The binder covers a surface of Strongyloidea profilin made of an exposed strand edge and the helices on either side of it. It is a 69-residue minibinder with two strands and two helices.

Target sequence: MNKVTDFDSSPNWITQEEAAAAGRGFANKDGLLGTGLKFEGEKYFVLNADDDRVIGKKGSQGFFIYKTGQAVIISIYEGGVQPEACSKTTGALADYFKSINY

Starting binder sequence: QSPFFDGIPPYIQFRPNPEESPVRIGIILEGESAEEVRRLIRKIREKGEKTPLIEAVLEALEALLAELQ

A model of the two together, with the target as the first chain:
């Protein structure tokens, strides 16, 4: 059973400012490609940004961001994780939100 | 000018499968009220999907709702 452990405002992995910057990036994709994004205080290089998806990396770590109608879904993976597995999990959740019109 | 997040909306964070993969997931909701969170929970429950990922999301949303009320 997976626990949902950090629903609060704890700075365990991303801050509100980091999350807001990620969400704002969909309105400024050229800026994202030039500056990157910060997660957990670490700067990630943005590799690709389109209207509903942003992809980035920091060495063997990386992130995926998917935008739905009313949500933005961010995943962060660490070294040793297949990026495609992270993308599949994040994308499945985004598809689920779209399937319920969210 | 008009970014997706003019303010800082509420969000949830969780690890859907910490034993299998060190992946962290954050979900940022456009709406920030208990009413909006309740609506999302209702949509998920009406769909009825019971995968471990959706169960984790639902649990996180219910915890967020409790904090907002």
């Amino acid at each position: 059973m997976n626990k949902v452990t950090d629903f609060d405002s704890s700075p365990n992995w991303i801050t509100q400012e980091e999350a807001a910057a990620a969400g704002r990036g969909f309105a400024n994709k050229d800026g994202l490609l030039g500056t990157g994004l910060k997660f957990e205080g670490e700067k990630y290089f943005v590799l690709n940004a389109d209207d509903d998806r942003v992809i980035g990396k920091k060495g063997s770590q990386g992130f995926f961001i998917y935008k739905t109608g009313q949500a933005v879904i961010i995943s962060i993976y660490e070294g040793g994780v297949q990026p495609e597995a992270c993308s599949k999990t994040t994308g499945a959740l985004a598809d689920y939100f779209k399937s319920i019109n969210y | 000018q008009s970014p997706f997040f003019d303010g800082i909306p509420p969000y949830i964070q969780f690890r859907p499968n910490p034993e299998e993969s060190p992946v962290r997931i954050g979900i940022i909701l456009e709406g920030e009220s208990a009413e909006e969170v309740r609506r999302l929970i209702r949509k998920i429950r009406e769909k009825g999907e019971k995968t471990p990922l959706i169960e984790a999301v639902l649990e996180a949303l219910e915890a967020l709702l409790a904090e907002l009320q």

At the outset, the binder's second strand pairs with the backbone of target Val72, Ile74 and Ile76, while its first helix lies over target Tyr96, Phe97, Ile100 and Tyr102. All structures and binding effects described here are computed rather than measured.

With V23Y in place, the binder is predicted to match the starting design. On the second strand, tyrosine keeps valine's contacts with target Tyr77 and Cys86 and adds a hydrogen bond to Thr89, without evident benefit. The swap is dropped.

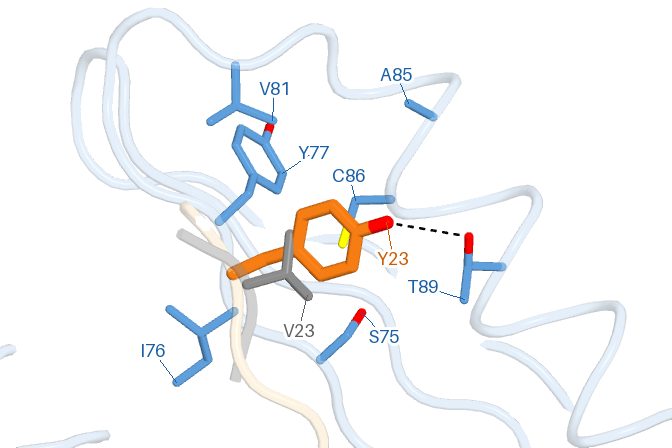
V23Y is shown with the old side chain gray, the new one orange, and target residues including Tyr77, Cys86 and Thr89 blue. Each close-up shows one of several predicted models, with close polar atoms joined by dashes; the text counts only contacts that most of the models share.

The predicted verdict on F14I, E30Y and I44Y is worsened binding. Binder Ile14 reaches target Phe7, and Tyr30 preserves the loop's backbone bond to target Gln70, but position 44 in the first helix loses target Tyr96. That loss may contribute, though it is not isolated, and none of the swaps is kept.

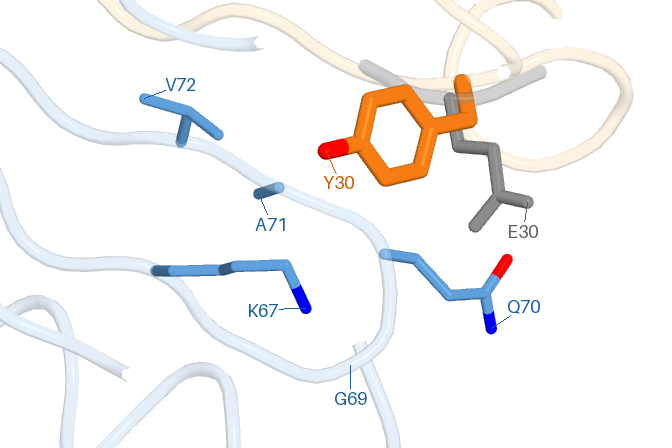
E30Y is shown with target Lys67, Gln70 and Val72.

In silico, P3Y, V23Y and A60V should not alter affinity. Binder Tyr23 again hydrogen-bonds to target Thr89, while positions 3 and 60 go from marginal contact to none that persists. The starting design remains the running best.

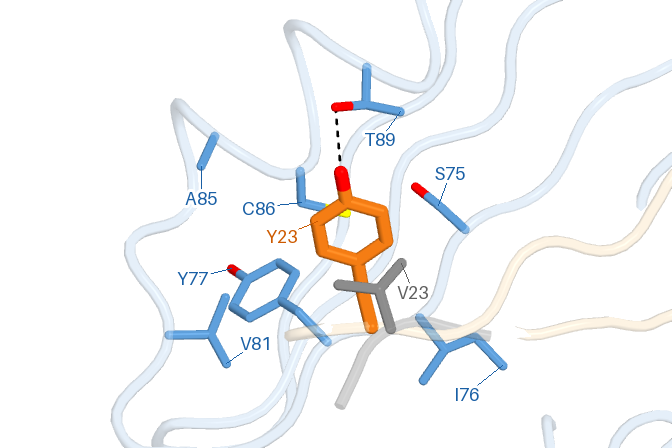
V23Y is shown among target Tyr77, Val81, Cys86 and Thr89.

With E30K in place, the modelled binder appears to match the running best, and the swap is set aside. Either residue bonds to target Gln70 through the backbone, which may explain why reversing the charge matters so little.

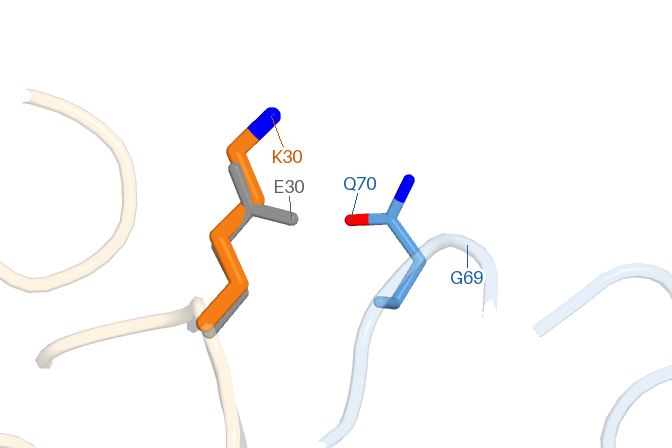
E30K is shown beside target Gly69 and Gln70.

The computed verdict on G26T is improved binding. Glycine offers only a backbone bond to target Ile74; threonine keeps it and also rests against target Ile14. Its branched side chain plausibly fills unused space and favors the shape of the second strand. This design becomes the running best.

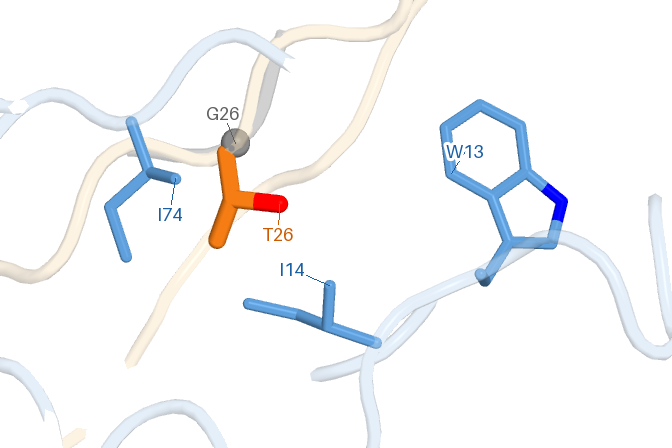
G26T is shown with target Trp13, Ile14 and Ile74.

By calculation, R24L, I25T and I27T should lower affinity sharply. Binder Arg24 gives up salt bridges to target Glu40 and Glu78, and the isoleucines give up a largely nonpolar patch that includes target Ile73, Leu93 and Phe97. None of the replacements holds a contact, and the binder adopts a different pose. Stripping so much from the pairing strand probably unseats it, and the swaps are discarded.

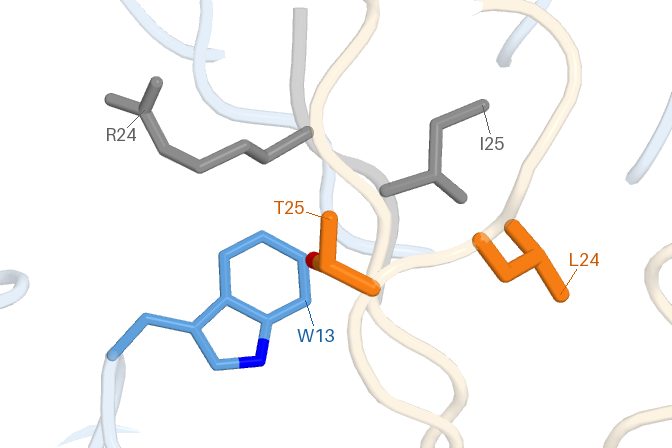
R24L and I25T are shown with target Trp13, the old binder overlaid on the new pose.

Carrying Y11L, L29M and K47R, the binder is expected to equal the running best. Leu11 still meets target Gln16, though without tyrosine's hydrogen bond, and Met29 still meets target Tyr102. Arg47 reproduces lysine's contacts with target Tyr96, Ser99 and Ile100. The swaps are not retained.

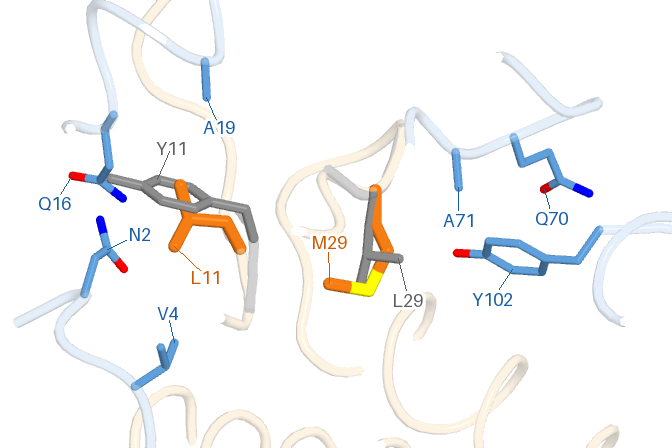
Y11L and L29M are shown with target Gln16, Ala71 and Tyr102.

The predicted verdict on I27F, E36W and L64D is much weaker binding. Binder Phe27 keeps target Ile73 but loses Leu93 and Phe97, suggesting that a rigid ring fits this patch poorly. Trp36 gains contact with target Gln70 and Tyr102, while Asp64 leaves target Lys3. The effects cannot be separated, and all three swaps are dropped.

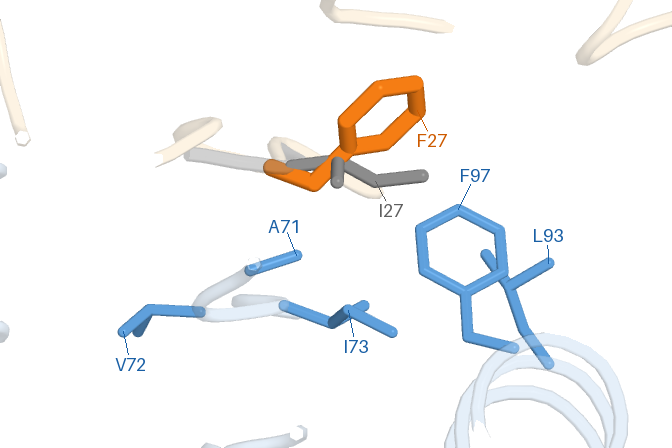
I27F is shown with target Ile73, Leu93 and Phe97.

In silico, V23I should leave affinity about the same. The larger side chain stays on target Val81 and trades Tyr77 for Cys86, apparently an even exchange. Valine is retained.

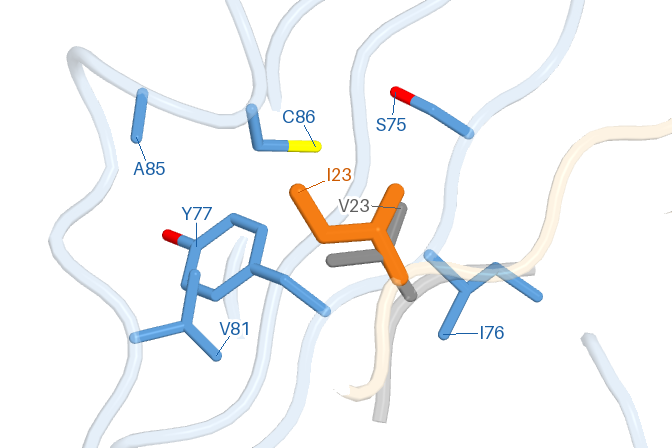
V23I is shown near target Tyr77, Val81 and Cys86.

With L40E, V57I and L68F in place, the binder is predicted to underperform the running best. Glu40 loses leucine's contacts with target Phe97 and Tyr102, an aromatic surface likely to disfavor a carboxylate. In the second helix, Ile57 moves from target Leu93 to Phe97, and Phe68 newly reaches target Val81, Ala85 and Thr89. The pose shifts, binder Ile44 and Lys47 leave target Tyr96, and the design is set aside.

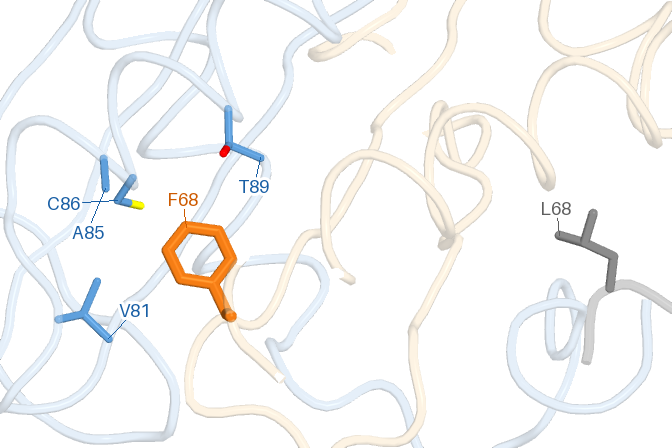
L68F is shown with target Val81, Ala85 and Thr89, the old binder overlaid on the new pose.

The modelled verdict on I28H, K43S and V57L is worsened binding. His28 keeps the strand's backbone bond to target Val72 and touches Ala20, but no longer nestles against that valine. Ser43, probably too short, loses lysine's hydrogen bond to the backbone of target Ile100, and Leu57 trades target Leu93 for Phe97. None is carried forward.

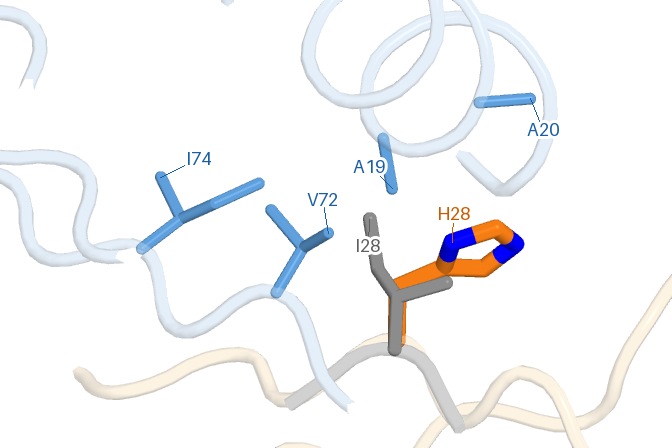
I28H is shown with target Ala19, Ala20 and Val72.

By calculation, I8N should not change affinity. Either loop residue lies against target Gln16, and a new backbone hydrogen bond from binder Pro9 to that glutamine brings no clear gain. The running best stands.

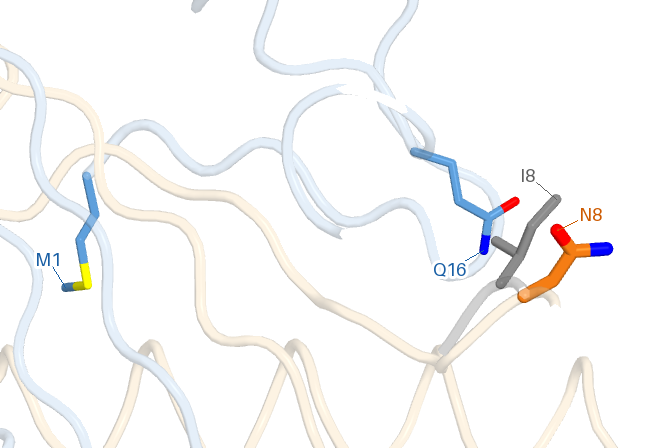
I8N is shown with target Met1 and Gln16.

With I8N, P16I and L64E in place, the binder is predicted to outbind the running best. On the first strand, Ile16 settles against target Thr89, which proline only grazes. Glu64 loses leucine's contact with target Lys3, and Asn8 merely brushes target Gln16. Because I8N alone is neutral, the gain probably involves one or both of the other swaps. All three join G26T in the running best.

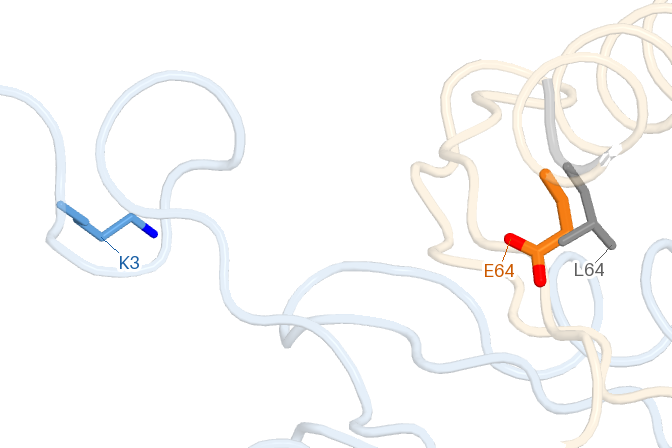
L64E is shown with target Lys3.

The computed verdict on I28A, K43L and K47L is greatly worsened binding. Ala28 retains its backbone bond but loses the packing against target Ala19, Ala20 and Val72. The leucines cannot make the lysines' hydrogen bonds to target Ile100 and Ser99, and both lose touch with Ile100. Losses on strand and helix may add up, and the swaps are discarded.

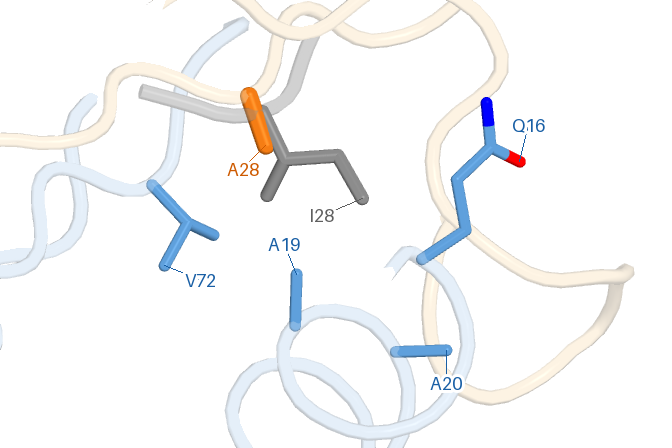
I28A is shown with target Ala19, Ala20 and Val72.

In silico, I16M, R24N and E49Y should hold affinity steady. Met16 leaves target Thr89, and Tyr49 keeps little of the loop's contact with target Tyr96. Asn24 loses the salt bridges to target Glu40 and Glu78 but retains Trp13 and the backbone bond to Ile76, suggesting that the bridges are dispensable here. The running best is unchanged.

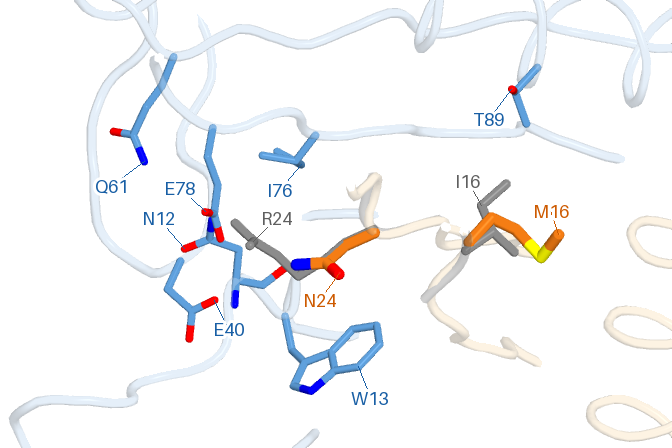
R24N and I16M are shown with target Trp13, Glu40, Glu78 and Thr89.

Bearing F14L, L29F and L40Y, the binder is expected to fall short of the running best. Position 14 stays peripheral, Phe29 turns from target Tyr102 to Ala71 and Phe97, and Tyr40 keeps target Tyr102 but loses Phe97. The first helix also loses hydrogen bonds to target Ile100 and Tyr102, perhaps because the new rings crowd it. The swaps are dropped.

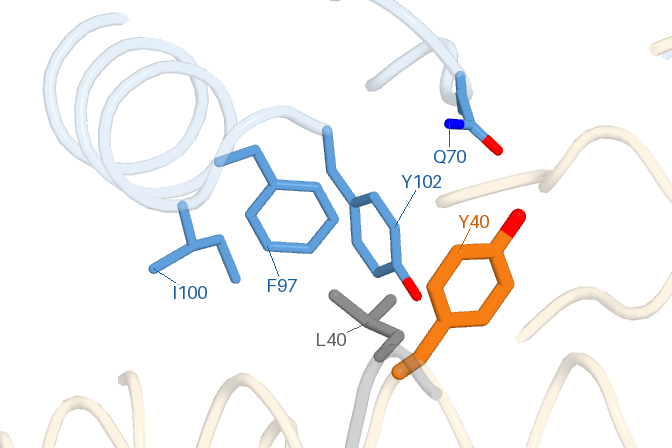
L40Y is shown with target Phe97, Ile100 and Tyr102.

The predicted verdict on I44W is much weaker binding. Isoleucine touches target Tyr96 alone, whereas tryptophan adds Phe97, Ile100 and a backbone hydrogen bond to Tyr96. Elsewhere, however, binder Phe5, Pro9 and Ile28 lose contacts with target Val72, Gln16 and Ala20, respectively. The bulky ring may wedge the binder out of its fit, and isoleucine stays.

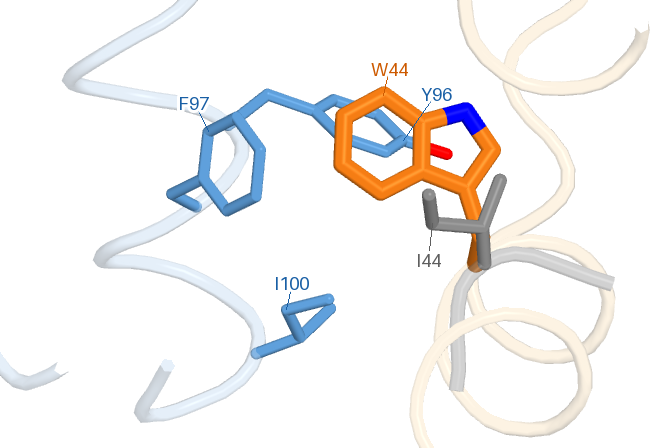
I44W is shown with target Tyr96, Phe97 and Ile100.

The best design overall carries I8N, P16I, G26T and L64E. It is predicted to bind far better than the starting design, and its interface is modelled with confidence.

Final binder sequence: QSPFFDGNPPYIQFRINPEESPVRITIILEGESAEEVRRLIRKIREKGEKTPLIEAVLEALEAELAELQ

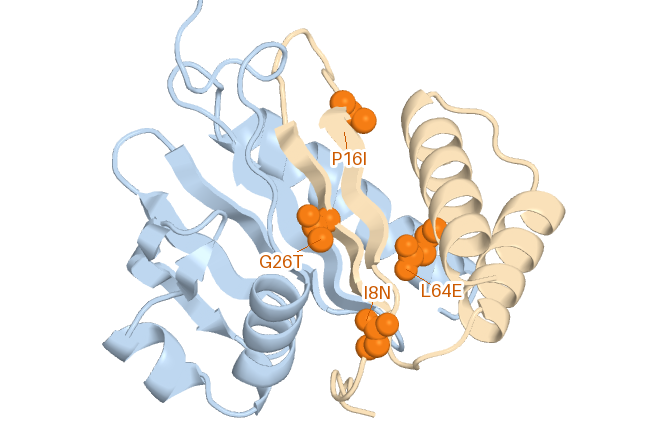
The final complex is shown with the target pale blue, the binder pale orange and the changed side chains as orange spheres.

The predictions favor a binder whose second strand pairs with target Val72, Ile74 and Ile76 and presents branched side chains. Thr26, against target Ile14, is the only gain traced to a single swap. Binder Ile25, Ile27 and Ile28 cover the nonpolar patches flanking the target strand, and every design replacing them fares worse, though always alongside other swaps. Ile16 and Glu64 are favored as part of a group, with their separate roles unresolved.

Over target Tyr96, Phe97, Ile100 and Tyr102, the predictions prefer medium-sized aliphatic residues at binder positions 40 and 44, and long hydrogen-bond donors at 43 and 47. Binder positions 8, 23 and 30 tolerate the single swaps tried, and 24 appears able to do without its charge while strand pairing survives. The models argue most directly against tryptophan at 44 and, less certainly, against rings at 27 or 40, charge at 40, and small or polar replacements for the second strand's isoleucines.